What a glucosaminidase domain asks of a small binding protein

Target, a bacterial glucosaminidase domain-containing protein: MFLHYDNGPETILDEALEFHKPDTMYYEEEFLLSEAPDDYLMEALEYYNVEHKNIVYAQAILETGHFRSKVCKEYNNLFGLYNSYKGDYYKFDHWSESVVAYLNYIQYRYKPPDDYYQFLIKIGYAEDPQYVEKLKNIVKRYG
Starting design, a 64-residue minibinder: QKTVEEQISELKETIKILLEEAEATGPNNPAVKQAKRLAKNGTKEKSIKRLKRAISLLRVFFMR

Here is the predicted structure of the unmutated complex.
Amino acid sequence: MFLHYDNGPETILDEALEFHKPDTMYYEEEFLLSEAPDDYLMEALEYYNVEHKNIVYAQAILETGHFRSKVCKEYNNLFGLYNSYKGDYYKFDHWSESVVAYLNYIQYRYKPPDDYYQFLIKIGYAEDPQYVEKLKNIVKRYG
Amino acid sequence: QKTVEEQISELKETIKILLEEAEATGPNNPAVKQAKRLAKNGTKEKSIKRLKRAISLLRVFFMR
């Protein structure tokens, strides 16, 4: 699978991010330094150029019970990404890796400008028939 | 039993292989750029953690 992302000037972005961490010669994005996705998830979604960030954020809220679930805390999996071959959820070393996995496993099938809620229904993201309605409610609350 | 220097050398060799593939596949992908930066930016004290984070990120980049 080839992933292609349209991205602005790399050098300018890297210099801006470096400004936020002056106490080292090296730079990491602030969300990478945090083990608390609650405060930093939108920053990570923006960084990785996730499509429909408000809806994807709502999916994380719904899937993790607002970042309280065992799968969130122990597997670093914000989106309930399930490995049917192993019969278990995917495990990540940092919660932001689940954002990258969401892009690669879910969003690669999405074709802008299709309706994202219809996309989620089409791919069968969740078995709950009220899934999209629940997402819309969360988006209204936090979007 | 491995020294810090030996661990860094092994991690850098792994990263070299993964980055060659990742840059060929998605050179503009933010996760690939992030991994490249993590791989370049290591003091001796933080190098192993940063290099392991870069490897983990690159492995997720190839996940399907």
The structures and the binding outcomes here are all computed, the outcomes coming from a model's own scoring of the interface, and nothing has been measured in a laboratory.

What does A35Q, an edit in the middle of the binder's helix 2, do to the starting design, which serves as the first baseline?

Prediction: it is a much poorer predicted binder, so the baseline stays as it was. Ala35 has no steady contact with the target, and with Gln35 the model no longer settles on a confident placement. The new side chain is larger and polar, which may not suit this spot on the helix, but the contacts themselves don't explain the drop.

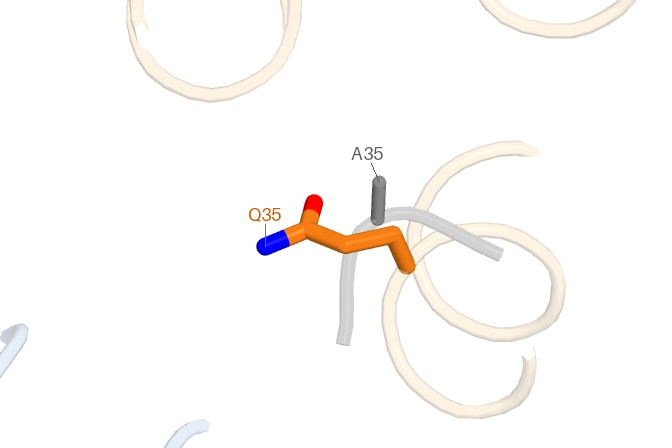
A35Q in close-up, the variant laid onto the earlier design's pose, with the old side chain gray and the new one orange; target residues are blue in these views, but none is close enough to be drawn here. Throughout, dashed lines are the polar contacts of just the one model drawn; the text goes by what most predictions agree on, which may be fewer bonds.

What if the binder's last residue, in the loop after helix 3, is changed by R64P?

Prediction: computed binding goes up by a large margin, and R64P is carried forward as the new baseline. Arg64 only grazes the target's Tyr105 and Tyr108, whereas the backbone of Pro64 hydrogen-bonds to the target's Tyr90. The pose shifts too: Gln34 now packs against Tyr48 and Phe61 against Val100, while Asn41 loses Tyr26. Possibly, losing a long charged side chain lets the chain end sit closer to the target.

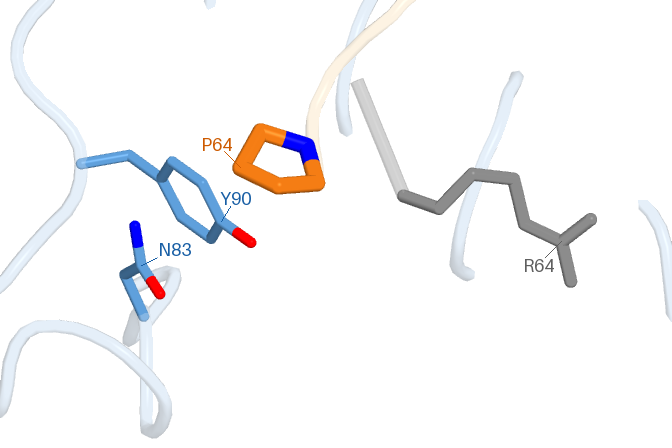
R64P in close-up, the old binder laid onto the new pose, with the target's Asn83 and Tyr90.

Two edits in helix 2 come together next: what does A31G/Q34E do?

Prediction: the modelled interaction gets much weaker, and the baseline is kept. Ala31 packs on the target's Tyr48 and Val100; Gln34 hydrogen-bonds to Glu29 and Tyr48 and rests against Leu32, Tyr47 and Tyr48. With both edits, no placement is confident. A negative Glu34 facing the target's negative Glu29 is a likely problem, though Gly31 also gives up a side chain, and the step cannot separate the two.

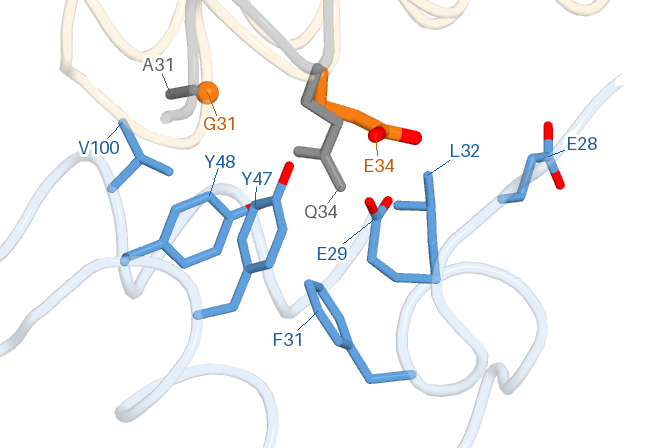
A31G/Q34E in close-up, the variant laid onto the earlier design's pose, with the target's Glu28, Glu29, Phe31, Leu32, Tyr47, Tyr48 and Val100.

How does the baseline respond to K44E, a reversal of charge near the end of helix 2?

Prediction: it ranks worse, and the edit is dropped. Neither Lys44 nor Glu44 holds a steady contact with the target. The pose moves, and Phe61, far along the chain, no longer packs on the target's Val100. The swapped charge may act at a distance, but no direct contact shows how.

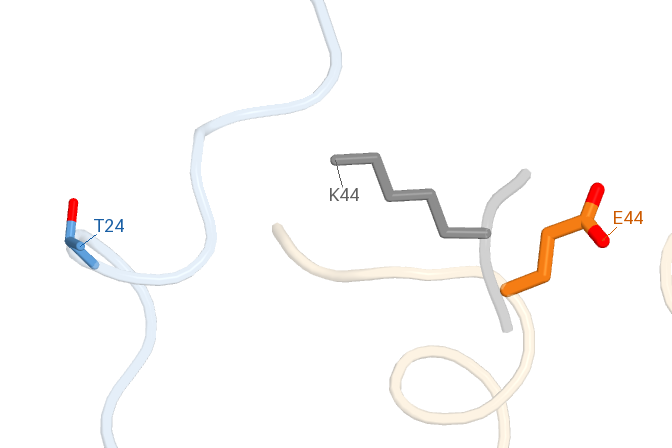
K44E in close-up, with the target's Thr24.

What follows from R50N/R53K, two edits on helix 3?

Prediction: this is a far poorer predicted binder, and the baseline stands. Arg50 forms a salt bridge with the target's Glu28 and packs on it and on Tyr26, while the side chain of Arg53 hydrogen-bonds to the backbone of Leu32. Once both are changed, the model finds no placement it trusts. Asn50 has no charge with which to pair with Glu28, which may matter, but the share owed to Lys53 is unknown.

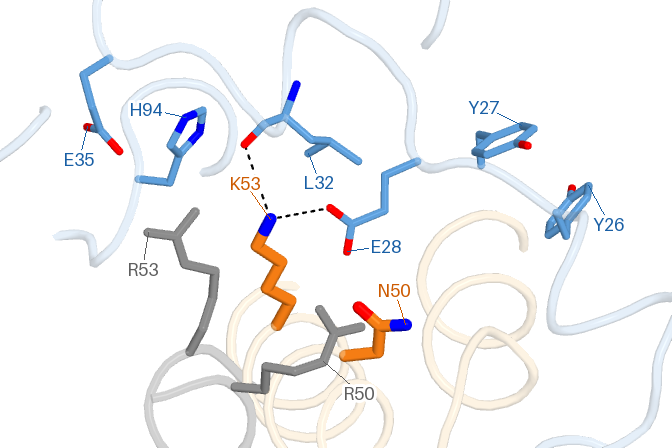
R50N/R53K in close-up, with the target's Tyr26, Tyr27, Glu28, Leu32, Glu35 and His94.

Does K33M, which puts a greasy side chain in place of a charged one on helix 2, change the picture?

Prediction: computed binding goes down, and Lys33 stays. Position 33 has no steady target contact before or after. The pose shifts, and near the end of the binder Phe61 loses its packing on the target's Asn104 and Met63 its packing on Ala101. Those losses fit the result, but why an edit at position 33 should cause them is not clear.

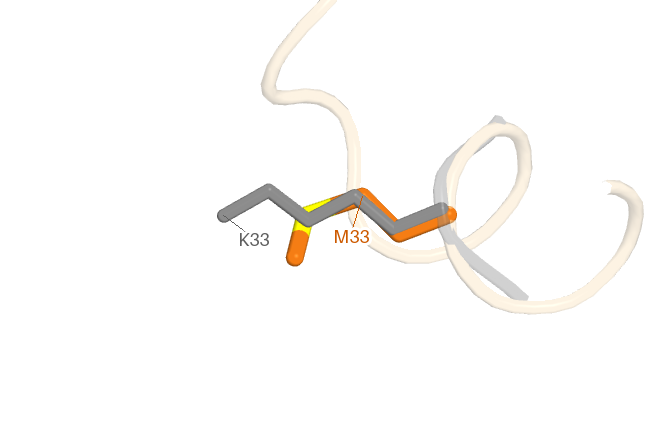
K33M in close-up, the old binder laid onto the new pose, with no target residue close enough to be drawn.

Position 34 comes up again, this time alone: what does Q34W do?

Prediction: it ranks far worse, and the baseline is unchanged. Gln34 hydrogen-bonds to the target's Glu29 and Tyr48 and packs on Leu32, Tyr47 and Tyr48. Trp34 leaves the model without a confident pose. The likely reason is that a big aromatic ring cannot stand in for a compact polar group here, even among tyrosines.

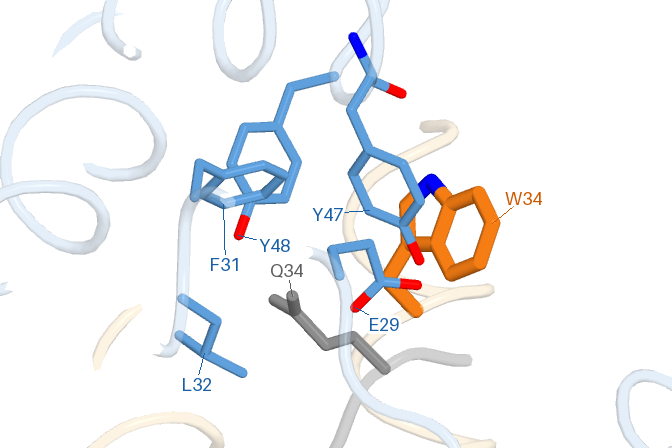
Q34W in close-up, the variant laid onto the earlier design's pose, with the target's Glu29, Phe31, Leu32, Tyr47 and Tyr48.

What about Q34V/L57Y, which pairs a small greasy residue on helix 2 with a larger aromatic one on helix 3?

Prediction: the modelled interaction becomes much weaker, so neither edit is kept. Gln34's hydrogen bonds to the target's Glu29 and Tyr48 are at stake, as is Leu57's packing on Val100, and the variant has no reliable placement. Val34 has no polar group to replace those bonds, a plausible cause, but Tyr57 could be equally to blame.

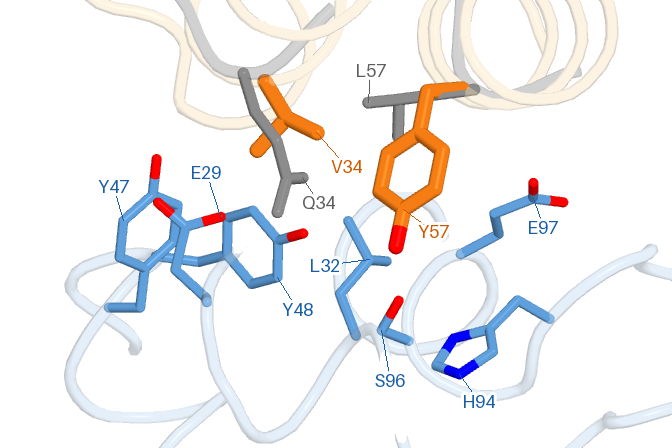
Q34V/L57Y in close-up, the variant laid onto the earlier design's pose, with the target's Glu29, Leu32, Tyr47, Tyr48, His94, Ser96 and Glu97.

How does P30G/L57Q fare, with one edit at the start of helix 2 and one on helix 3?

Prediction: it is a much poorer predicted binder, and the baseline holds. Pro30 packs on the target's Tyr47 and Tyr48, and Leu57 on Val100. Afterward the model cannot place the binder with confidence. Both edits take away nonpolar surface, which may be the trouble, but they were not tried apart.

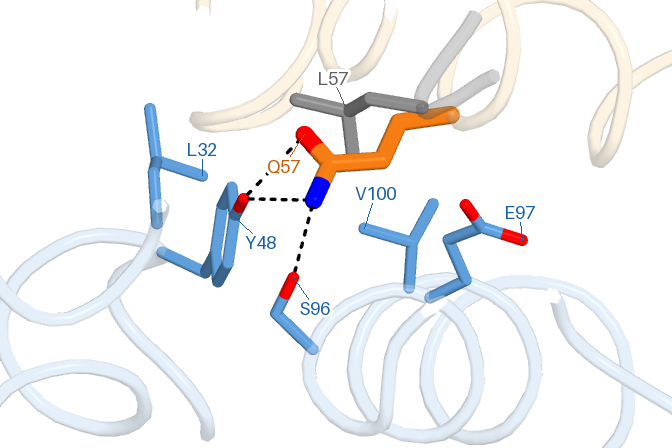
L57Q, from the step P30G/L57Q, in close-up, with the target's Leu32, Tyr48, Ser96, Glu97 and Val100.

What does R50P/V60M do to helix 3?

Prediction: computed binding falls steeply, and both edits are left behind. Arg50 brings its salt bridge to the target's Glu28. Val60 packs on Phe92, Glu97, Val100 and Ala101, and its backbone hydrogen-bonds to Tyr105. No confident pose remains to show what replaces these contacts. Pro50 cannot carry the charge, a probable cost, while the effect of the longer Met60 stays uncertain.

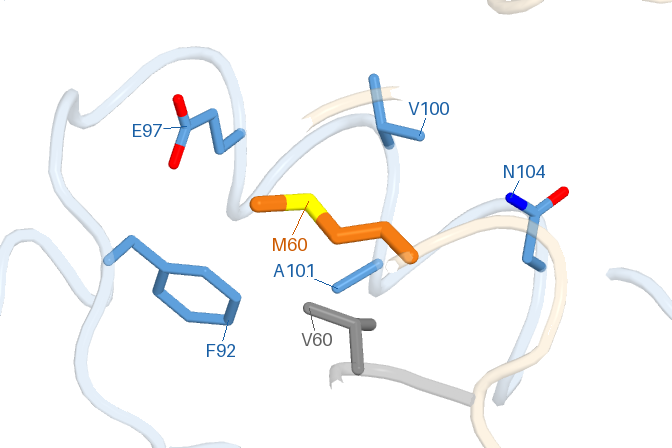
V60M, from the step R50P/V60M, in close-up, with the target's Phe92, Glu97, Val100, Ala101 and Asn104.

Can like replace like in I8V/R37K, on helices 1 and 2?

Prediction: the pair ranks far worse, and the baseline remains. Position 8 has no steady target contact either way. Lys37 keeps the salt bridge to the target's Glu29 and the packing on Tyr27, but loses Arg37's side-chain hydrogen bond to the backbone of Tyr27. Gln34 also stops packing on Tyr48, though Asn41 gains Tyr26. Keeping the charge alone seems not to be enough, yet these changes look small beside so large a drop.

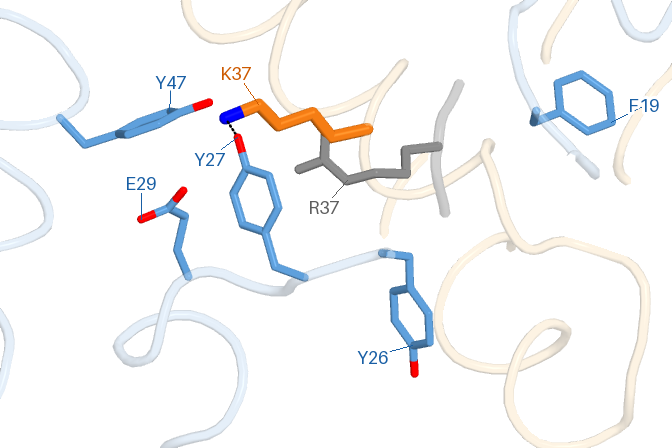
R37K, from the step I8V/R37K, in close-up, with the target's Phe19, Tyr26, Tyr27, Glu29 and Tyr47.

What is the effect of N41V/L57I, on helices 2 and 3?

Prediction: it is a better predicted binder, and both edits join the baseline. Val41 packs on the target's Tyr26, where Asn41 had no steady contact. Ile57 only brushes Glu97, whereas Leu57 packed on Val100. The pose shifts, and Arg53 loses its hydrogen bond to the backbone of Leu32. Nonpolar Val41 against an aromatic ring may account for the gain, but the edits were not separated.

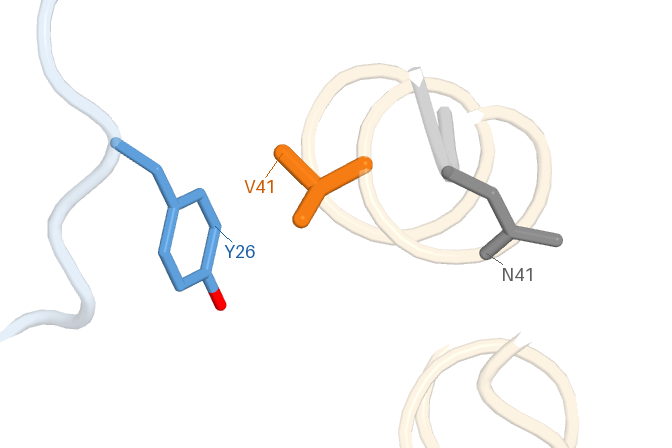
N41V, from the step N41V/L57I, in close-up, the old binder laid onto the new pose, with the target's Tyr26.

Next comes Q34L/V60W: how do larger or greasier side chains do at these two positions?

Prediction: the modelled interaction is far weaker, and the baseline is retained. Gln34 still bonds to the target's Glu29 and Tyr48, and Val60 still packs on Phe92, Glu97, Val100 and Ala101. With both replaced, confidence in the pose is gone. Leu34 cannot hydrogen-bond through its side chain and Trp60 is much bulkier than valine; either could be the cause.

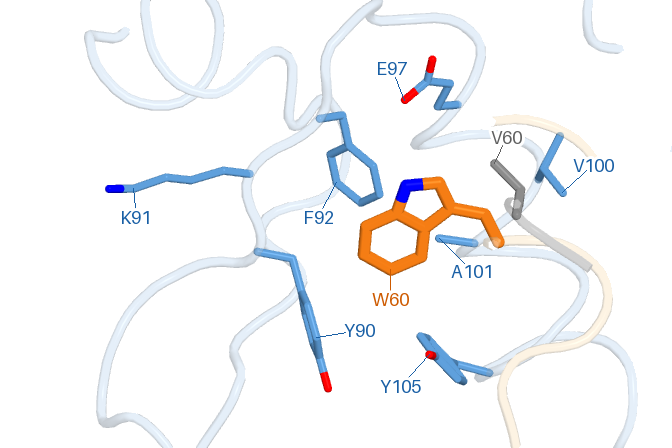
V60W, from the step Q34L/V60W, in close-up, with the target's Tyr90, Lys91, Phe92, Glu97, Val100, Ala101 and Tyr105.

What does K12R/L19K do on helix 1, where neither residue has a steady target contact?

Prediction: it ranks much worse, and the baseline does not change. The model loses its confident placement although no known contact was altered. Lys19 puts a charge where a greasy leucine was, which may disturb the binder's own packing, but the contacts cannot confirm this.

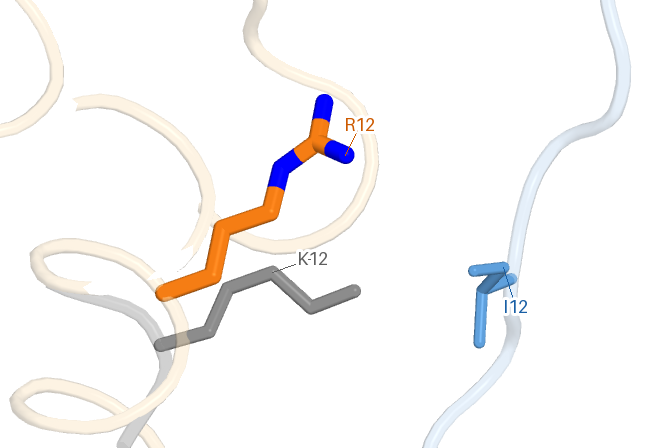
K12R, from the step K12R/L19K, in close-up, the variant laid onto the earlier design's pose, with the target's Ile12.

And K16E/A39L, on helices 1 and 2?

Prediction: computed binding is about level, so the edits are not adopted. Position 16 has no steady target contact before or after, and Ala39's faint touch on the target's Leu17 disappears with Leu39. The pose shifts, and Arg53 gains packing on Leu32. With so little changed at the interface, a flat result is unsurprising.

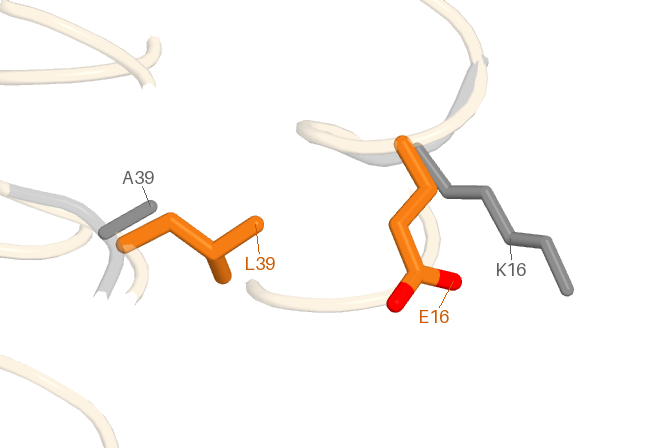
K16E/A39L in close-up, the old binder laid onto the new pose, with no target residue close enough to be drawn.

What happens with K49L/M63L, on helix 3 and in the loop that follows it?

Prediction: the design ranks better, and both edits enter the baseline. Position 49 has no steady target contact either way. Leu63 keeps Met63's packing on the target's Tyr90, Phe92 and Tyr105, and its backbone hydrogen bond to Tyr105, but not the packing on Ala101. Elsewhere, Arg50 loses Tyr26 and Phe61 loses Val100. Leucine evidently suits this greasy, aromatic patch, but the contacts don't account for the gain.

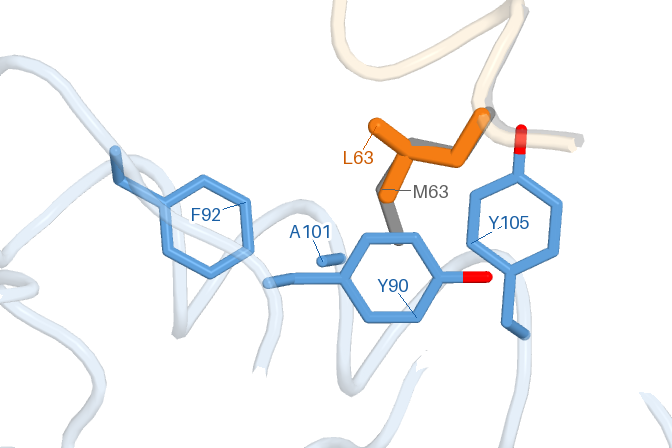
M63L, from the step K49L/M63L, in close-up, with the target's Tyr90, Phe92, Ala101 and Tyr105.

Finally, what does K40F/R50Y do, placing an aromatic residue on each of helices 2 and 3?

Prediction: it is a poorer predicted binder, and the baseline stays. Phe40 gains packing on the target's Leu17, Phe19, Lys21 and Pro22, where Lys40 had no steady contact. Tyr50 still packs on Glu28 but loses Arg50's salt bridge. Phe61 regains Val100, while Asn29 loses its hydrogen bond to Asn104. The lost charge pairing may outweigh the new packing, though the two edits are not tested singly.

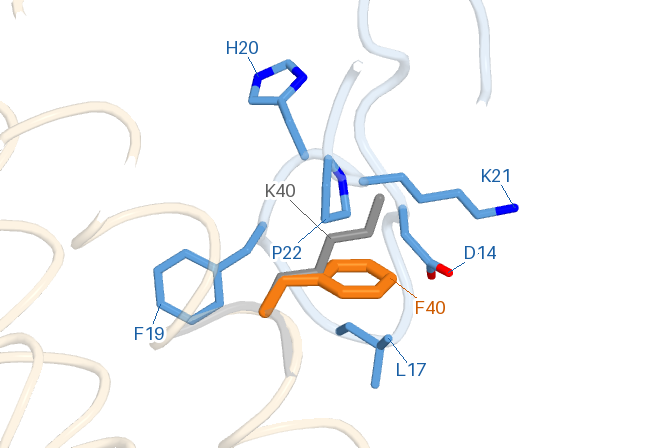
K40F, from the step K40F/R50Y, in close-up, the old binder laid onto the new pose, with the target's Asp14, Leu17, Phe19, His20, Lys21 and Pro22.

Which design is best overall? It is the baseline carrying R64P, N41V/L57I and K49L/M63L, and it ranks far better than the starting design.

Final design: QKTVEEQISELKETIKILLEEAEATGPNNPAVKQAKRLAKVGTKEKSILRLKRAISILRVFFLP

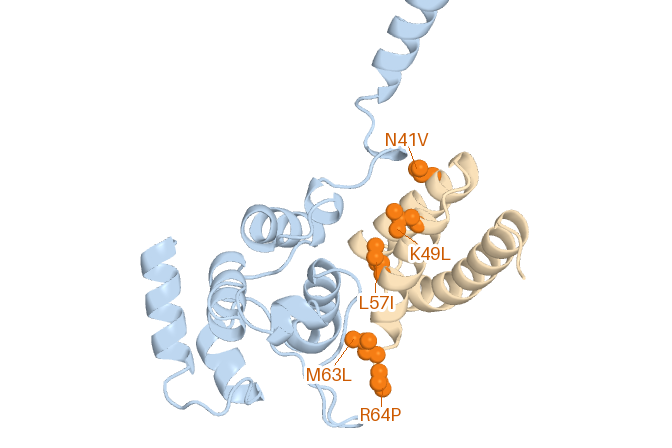
The whole final complex, with the target pale blue, the binder pale orange, and the side chains that differ from the start shown as orange spheres.

What, then, does this target want from a binder? The predictions favor a polar, uncharged glutamine at position 34, facing the target's Glu29 and Tyr48. Glu, Trp, Val and Leu all do much worse there, though only Trp was tried alone. They also favor arginine at 37 and 50, paired with Glu29 and Glu28. Every replacement lowers the ranking, always alongside another edit, so avoiding the loss of positive charge at 50, and even a swap to lysine at 37, is sensible but not proven advice.

Near the end of the binder, the target's Tyr90, Phe92, Val100 and Tyr105 call for modest nonpolar side chains: valine at 60, leucine at 63 and proline at 64. Only the proline has clear support on its own. Valine at 41, against Tyr26, and isoleucine at 57 arrived together and share their credit, while Tyr and Gln at 57 appeared only in poor pairs. Pro30 and Ala31, beside Tyr48, are best left alone on similarly shared evidence. Ser56, which hydrogen-bonds to Asp93 and Glu97, was never varied, so its importance is untested.

Lastly, a residue without target contacts is not automatically free to change. Single edits at 33, 35 and 44 all lower the computed ranking, for reasons the contacts don't reveal.